Designing a minibinder for ribosomal RNA large subunit methyltransferase H

The target is ribosomal RNA large subunit methyltransferase H from a Bacteroidales bacterium.

Target sequence: MKIRFVTVGKTVENYLVEACSEYEKRIKKYVQYEQIVLRDIKNAANLGFDQVKEQEAKMLEPYMAPSSYRIVLDEHGTEYTSVKFAEFVSKKMVSPGKDITFVIGGPYGLHPRILAMADCSLSLSKMTFSHQMVRLIFLEQLYRAFTIMRGEPYHHE

Starting binder: GAARREARRLFEDYFGSDDESGFDAVFMFFRVLPRNGYDFSEEELLEKFNRAFRTDFSLRSFRALRDAFFRYFFFDDHQ

Predicted starting complex, target first:
Amino acid sequence: MKIRFVTVGKTVENYLVEACSEYEKRIKKYVQYEQIVLRDIKNAANLGFDQVKEQEAKMLEPYMAPSSYRIVLDEHGTEYTSVKFAEFVSKKMVSPGKDITFVIGGPYGLHPRILAMADCSLSLSKMTFSHQMVRLIFLEQLYRAFTIMRGEPYHHE
Amino acid sequence: GAARREARRLFEDYFGSDDESGFDAVFMFFRVLPRNGYDFSEEELLEKFNRAFRTDFSLRSFRALRDAFFRYFFFDDHQ
Repeated sequence: MKIRFVTVGKTVENYLVEACSEYEKRIKKYVQYEQIVLRDIKNAANLGFDQVKEQEAKMLEPYMAPSSYRIVLDEHGTEYTSVKFAEFVSKKMVSPGKDITFVIGGPYGLHPRILAMADCSLSLSKMTFSHQMVRLIFLEQLYRAFTIMRGEPYHHE
Repeated sequence: GAARREARRLFEDYFGSDDESGFDAVFMFFRVLPRNGYDFSEEELLEKFNRAFRTDFSLRSFRALRDAFFRYFFFDDHQ
């Protein structure tokens, strides 16, 4: 079983690149993990929001195969405490034997077509974040979920 | 500890929220900088913070939040 993390566009802030890499290294000690970074939309400044989202959707569709559990990050998705998120991930890793695919869209969010393909939606917080910061928050929460599953001292309640 | 509780109080005041994931995200923002040796100017740090959290804090209001979260990192977080 593999966890796949699909994102649109590269993280360009060096401090965020380093922080994300650190959490990815930690996650790889628990599970087979792959990050897939899709290219930025060319000439996005000359496109409307819906045009950018449509082009991102075309790039994302190949990664929305129903052979995996497809979880999109969306502000309207289900919110979990860290303990509940750990339970959610643990359940998906054991019972069905499918890979898990997490998807974050670009700065304008995900096209409705991609949202409709997902098996469920996840919200990290009621707060609004930049799409680059969302990646770091997600990776830290996923790592925290593994520490909770293993009873390790990272998470404190 | 006491530093975490102070940072939490300021977070709740500044964001109007008791969201645990949001608080942890703000702490993570301040934690990753010293661990990786980044030493941004106050103005750069504020710009990056406002971008990351979609806020528009002034430098004056930001300083209290920053100081509380750095105290939390240096006094309560020993990882």

All structures and outcomes here are computed predictions, not measurements.

The first candidate makes the replacements K48Y+L65I in the starting binder, our initial reference. K48, in helix 3, forms a salt bridge with target E13 and rests against target Y15, while L65 has no stable target contact. The pair is expected to hurt. Y48 touches both of the lysine's partners but cannot pair charges, and its rigid ring may fit less well.

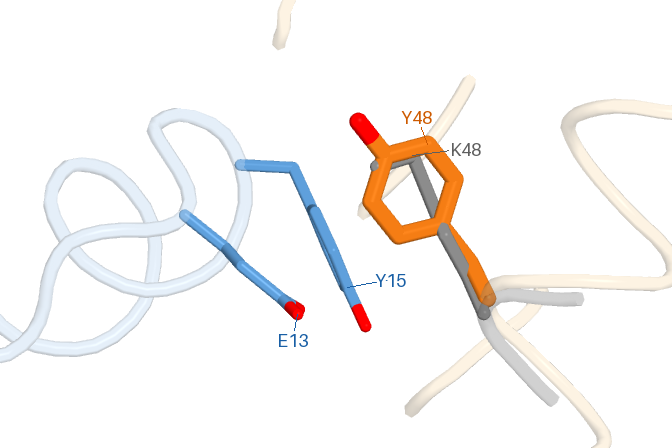
K48Y beside target E13 and Y15, with the old side chain gray, the new one orange and target residues blue. These views use one predicted model apiece and draw its polar contacts as dashes; the text goes by what most predictions agree on, which may be fewer bonds.

Next comes R31L+N36E. R31, in helix 2, hydrogen-bonds to target Y23 and Y154, and loop residue N36 touches target E18. Predicted binding diminishes sharply, and no reliable bound arrangement emerges. Leucine cannot make those hydrogen bonds, and glutamate may repel target E18.

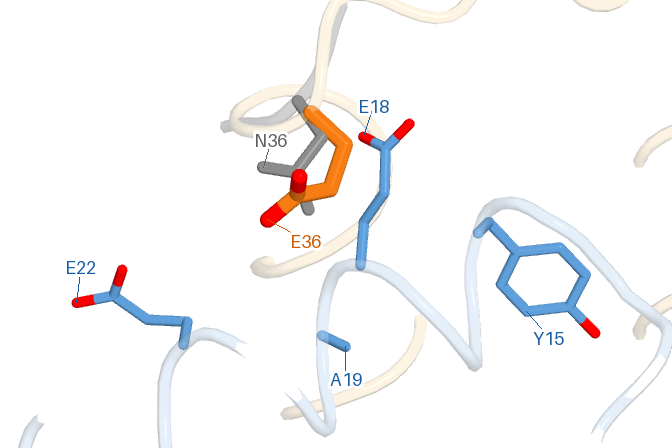
N36E near target Y15, E18, A19 and E22.

In Y38F+R51M, the original loop tyrosine lies against target N14 and Y15, hydrogen-bonding to the N14 backbone and to target E18. R51 only grazes target S130. Expected affinity is essentially unchanged, so the reference stays. F38 keeps the same neighbours, suggesting that the hydroxyl is dispensable.

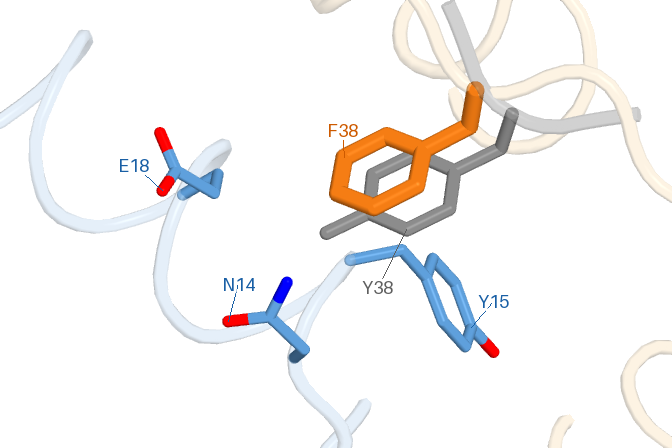
Y38F beside target N14, Y15 and E18.

G22I+M28R alters helix 2, where G22 brushes target S125 and M127, and M28 sits against target L136, I137 and E140. This is expected to reduce affinity greatly. The binder's placement becomes uncertain, perhaps because isoleucine crowds a tight spot or arginine brings charge onto a largely nonpolar patch.

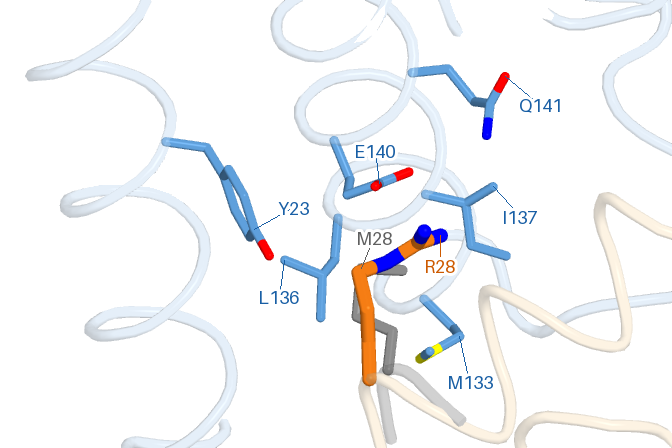
M28R, overlaid on the reference pose, near target L136, I137 and E140.

L33Y+R54G replaces two loop residues, which touch target Y15 and T128 respectively. It is predicted to diminish binding severely, leaving no dependable pose. Tyrosine may be too bulky here, while glycine removes a contacting side chain and could loosen the loop.

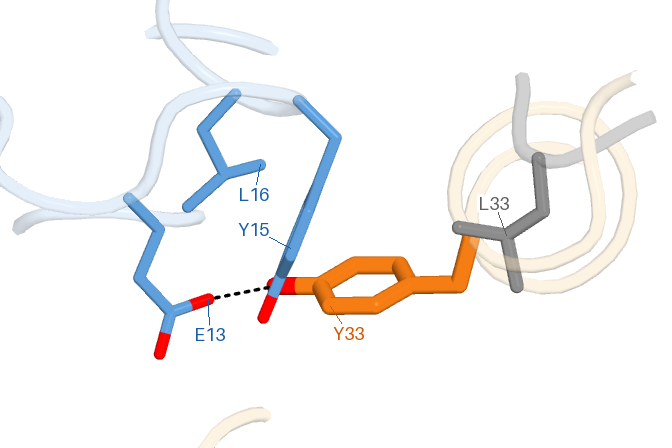
L33Y near target E13, Y15 and L16.

Now consider R31A+A52L. R31 bonds to target Y23 and Y154, while A52, in helix 3, touches target M133 and shares a backbone hydrogen bond with target S130. The combination is expected to hurt badly. L52 keeps these contacts and adds target Y15 and L16, but A31 has no steady partner. Losing the arginine may outweigh the additions, or leucine may crowd the interface.

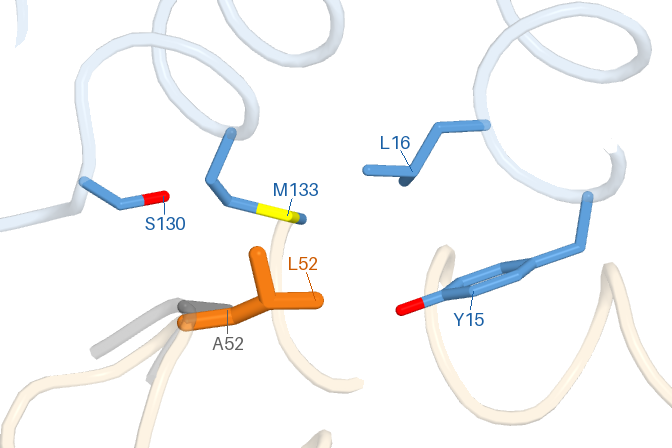
A52L among target Y15, L16, S130 and M133.

Y38K+A52D changes the tyrosine beside target N14, Y15 and E18 and the alanine against target M133. A large reduction in affinity is expected. With no trustworthy pose, the cause is uncertain, but aspartate would plausibly be costly to bury against methionine.

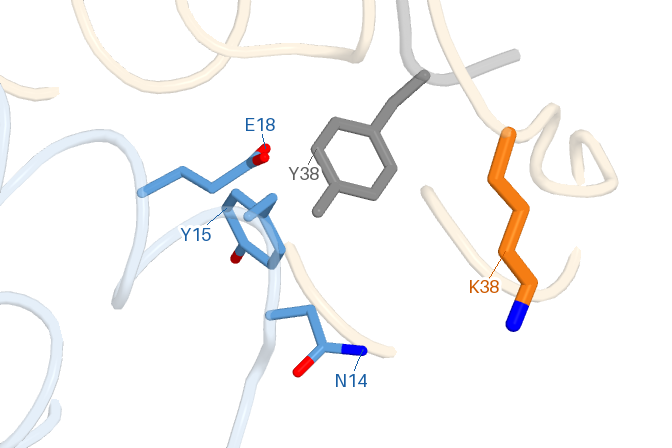
Y38K, overlaid on the reference pose, near target N14, Y15 and E18.

F29N+Y38D replaces two rings that lean on target Y15, one from helix 2 and one from the following loop. Modelled binding diminishes steeply, and the binder cannot be placed reliably. Small polar side chains probably cover that tyrosine poorly, and aspartate may also repel target E18.

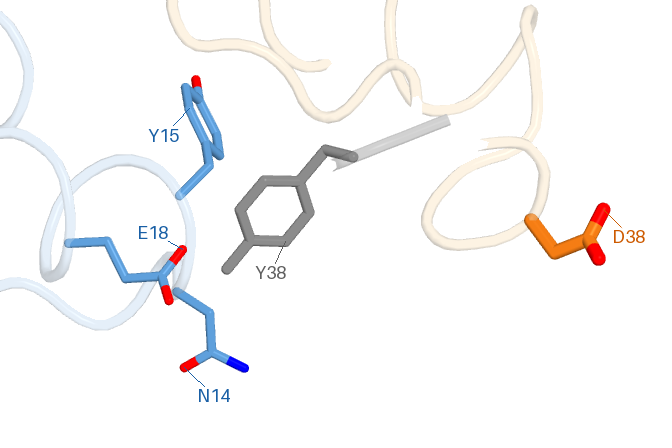
Y38D, overlaid on the reference pose, near target N14, Y15 and E18.

The next candidate is F53L+Q79L. F53, in helix 3, meets target F129, and the terminal Q79 skims target P153, Y154 and H156. These replacements are expected to hurt considerably. L53 still reaches target F129 and L79 settles on target Y154, but binder M28 loses target I137 and binder N36 loses target E18. Either replacement may shift how the binder sits.

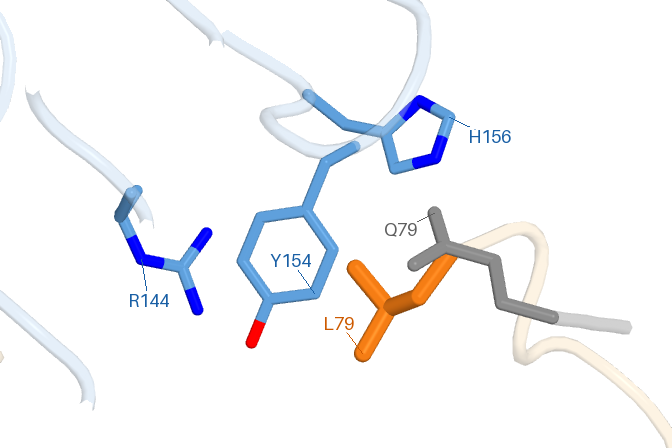
Q79L near target R144, Y154 and H156, with the old binder overlaid on the new pose.

L33Q+Y38L+R51V+F53A changes two neighbours of target Y15, a light contact with target S130 and the ring against target F129. Affinity is expected to fall greatly, and no clear pose remains. Thinning several nonpolar contacts at once is a likely cause.

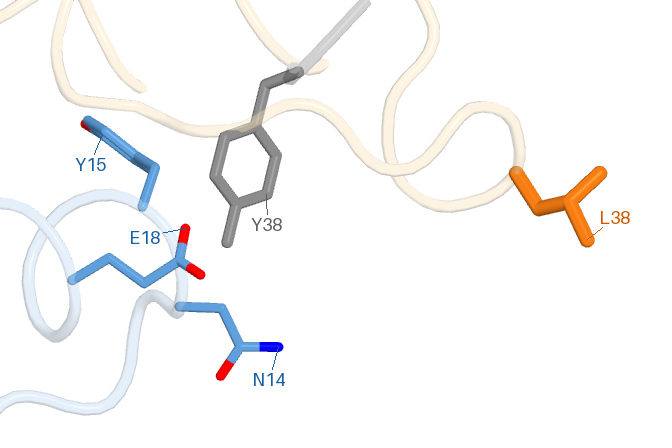
Y38L, overlaid on the reference pose, near target N14, Y15 and E18.

M28W+R54Y replaces the methionine on target L136, I137 and E140 and the arginine on target T128. The pair is predicted to diminish binding markedly. Y54 spreads across target T128, F129 and S130, but W28 only grazes target Y23, E140 and Y154. Tryptophan seems too large for the methionine's place.

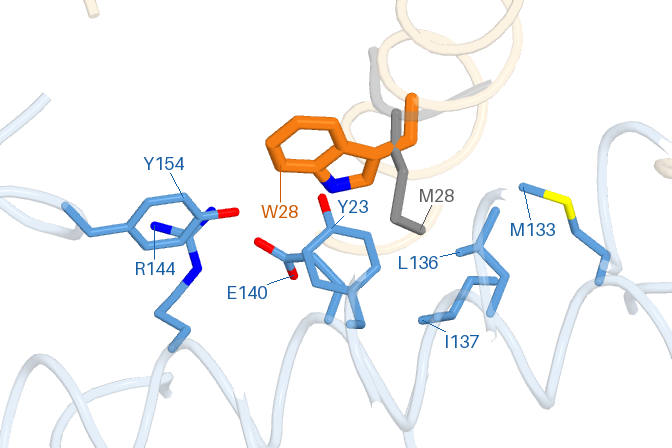
M28W near target Y23, L136, I137, E140 and Y154.

In F29Y+D77R, the old phenylalanine touches target Y15, while D77, in helix 4, has no lasting target contact. This candidate is expected to enhance affinity and becomes the reference. Y29 keeps its packing, hydrogen-bonds to target Y15 and reaches target M133, which may explain the gain, though R77 could contribute. Elsewhere, binder R35 no longer sits near the like-charged target R26, and binder R31 gives up its bond to target Y23.

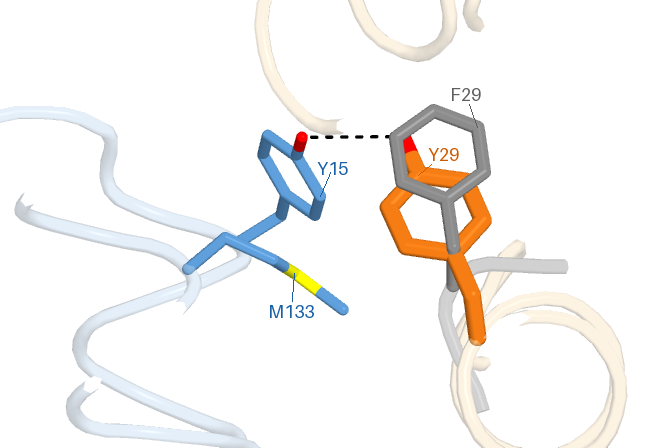
F29Y beside target Y15 and M133.

M28L+L33I makes two conservative replacements, at the methionine on target L136, I137 and E140 and the leucine on target Y15. Together they are predicted to boost binding, and both carry forward. L28 retains its partners and adds target Y23, while I33 stays on target Y15. A compact, branched side chain may fill the space at position 28 more snugly, although neither replacement is tested alone.

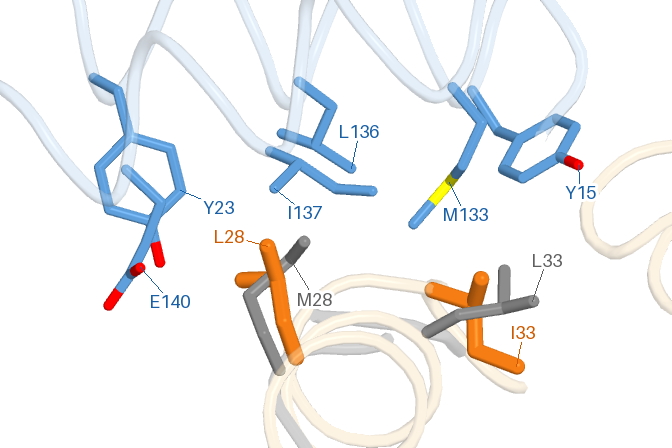
M28L+L33I among target Y15, Y23, L136, I137 and E140.

F11H+R31Q follows. F11, in helix 1, rests on target M127, and R31 now bonds to target Y154 while lying near the like-charged target R144. The change is expected to hurt greatly, with no credible pose. Histidine is a more polar partner for methionine, and glutamine may be too short to keep the hydrogen bond.

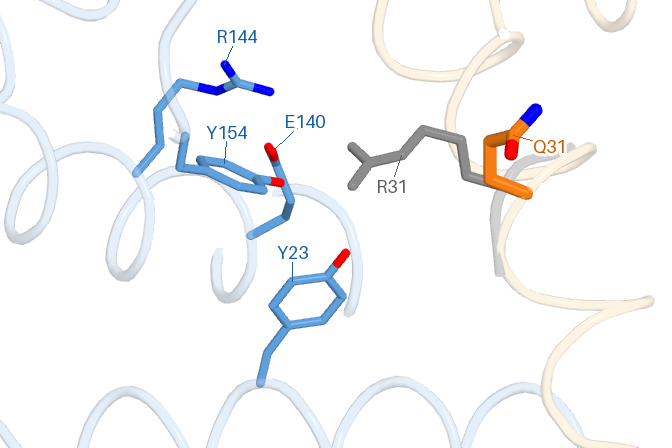
R31Q, overlaid on the reference pose, near target Y23, E140, R144 and Y154.

In D13K+Y38K+K48L+F73L, only two of the old residues steadily touch the target: Y38 meets target N14, Y15 and E18, and K48 pairs with target E13 and touches Y15. The set is expected to help and becomes the reference. L48 lies against target Y15, and binder V32 gains target Y15 and L136. K38 makes no stable contact, and binder Y29 loses its hydrogen bond and its contact with target M133. Nonpolar packing around target Y15 may matter more than the lost polar bonds, but no single replacement can be credited.

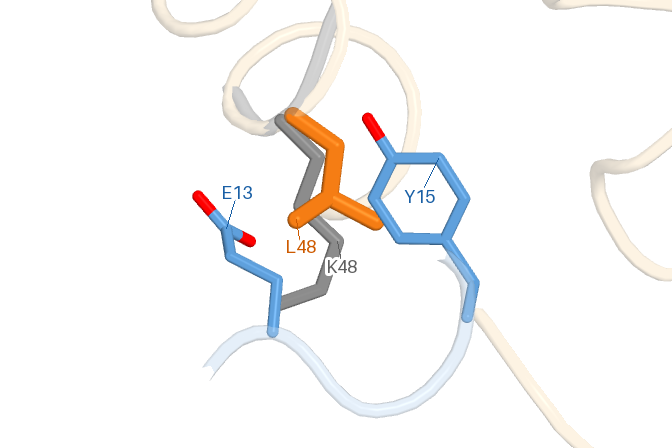
K48L beside target E13 and Y15.

E20R+A25P returns to helix 2, where E20 sits near the like-charged target E157 and A25 nestles against target F129 and I137. Expected affinity drops sharply, and the pose is unresolved. Proline probably disrupts the helix, overwhelming any benefit from reversing the charge.

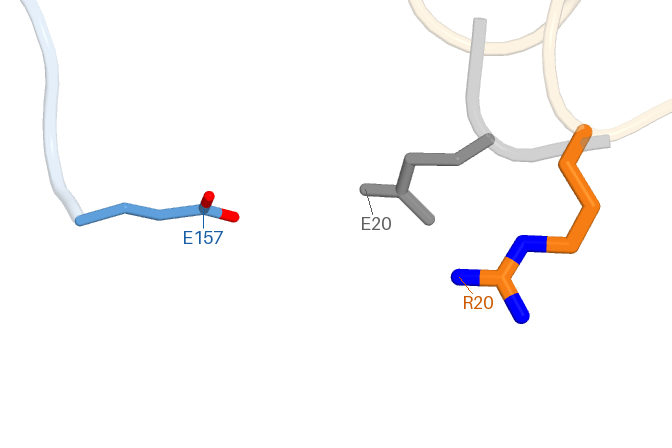
E20R, overlaid on the reference pose, near target E157.

Y29F+L65I removes the hydroxyl from a ring resting on target Y15 and alters a helix 4 residue with no steady target contact. A boost in binding is predicted, and both replacements are kept. F29 still meets target Y15 and I65 gains no partner, so the contacts do not explain the gain. Possibly the hydroxyl, no longer bonded to the target, was costly to bury.

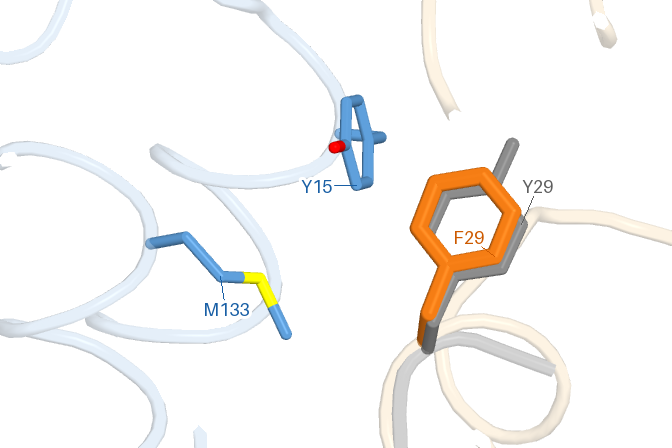
Y29F beside target Y15 and M133.

F11V+F29I exchanges the rings on target M127 and Y15 for smaller, branched side chains. This is expected to reduce affinity greatly, and no reliable complex emerges. Hydrophobicity alone seems insufficient at one or both sites, where a broad aromatic surface may be needed.

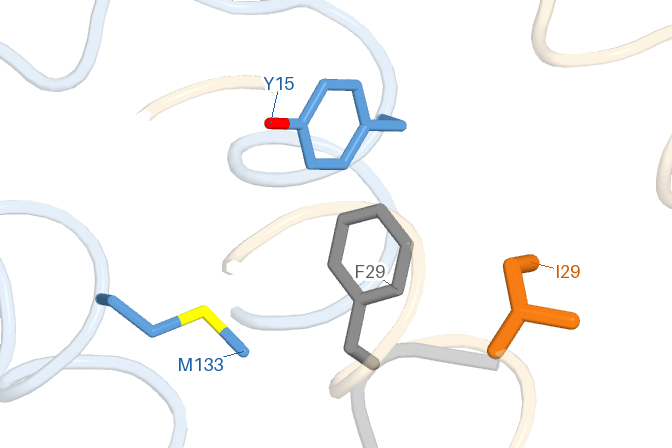
F29I beside target Y15 and M133.

The best design overall comes from the Y29F+L65I candidate and is predicted to bind far better than the start. It carries D13K+M28L+L33I+Y38K+K48L+L65I+F73L+D77R, with position 29 back to phenylalanine.

Final binder: GAARREARRLFEKYFGSDDESGFDAVFLFFRVIPRNGKDFSEEELLELFNRAFRTDFSLRSFRAIRDAFFRYLFFDRHQ

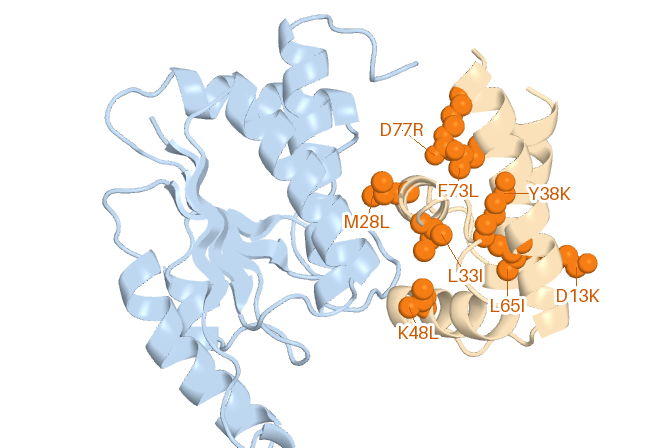
The final complex, with the target pale blue, the binder pale orange and side chains that differ from the start as orange spheres.

The predictions favor a binder that surrounds target Y15 with well-fitted nonpolar groups: an aromatic ring at binder position 29 and aliphatic side chains at 32, 33 and 48. They also favor leucine at 28 against target Y23, L136 and I137, phenylalanines at 11 and 15 on target M127, and phenylalanine at 53 on target F129. Small alanines suit 25 and 52, the latter bonding through its backbone to target S130. Binder R31 retains a hydrogen bond to target Y154, and binder D19 and S21 bond to target S125 and L124, whereas the original polar bonds at 38 and 48 appear expendable.

Because the replacements come in groups, the cautions are inferences: avoid charge or excess bulk at binder positions 28 and 52, a large residue at 22, tyrosine or glutamine at 33, proline in helix 2, and loss of R31 or the phenyl rings at 11, 29 and 53.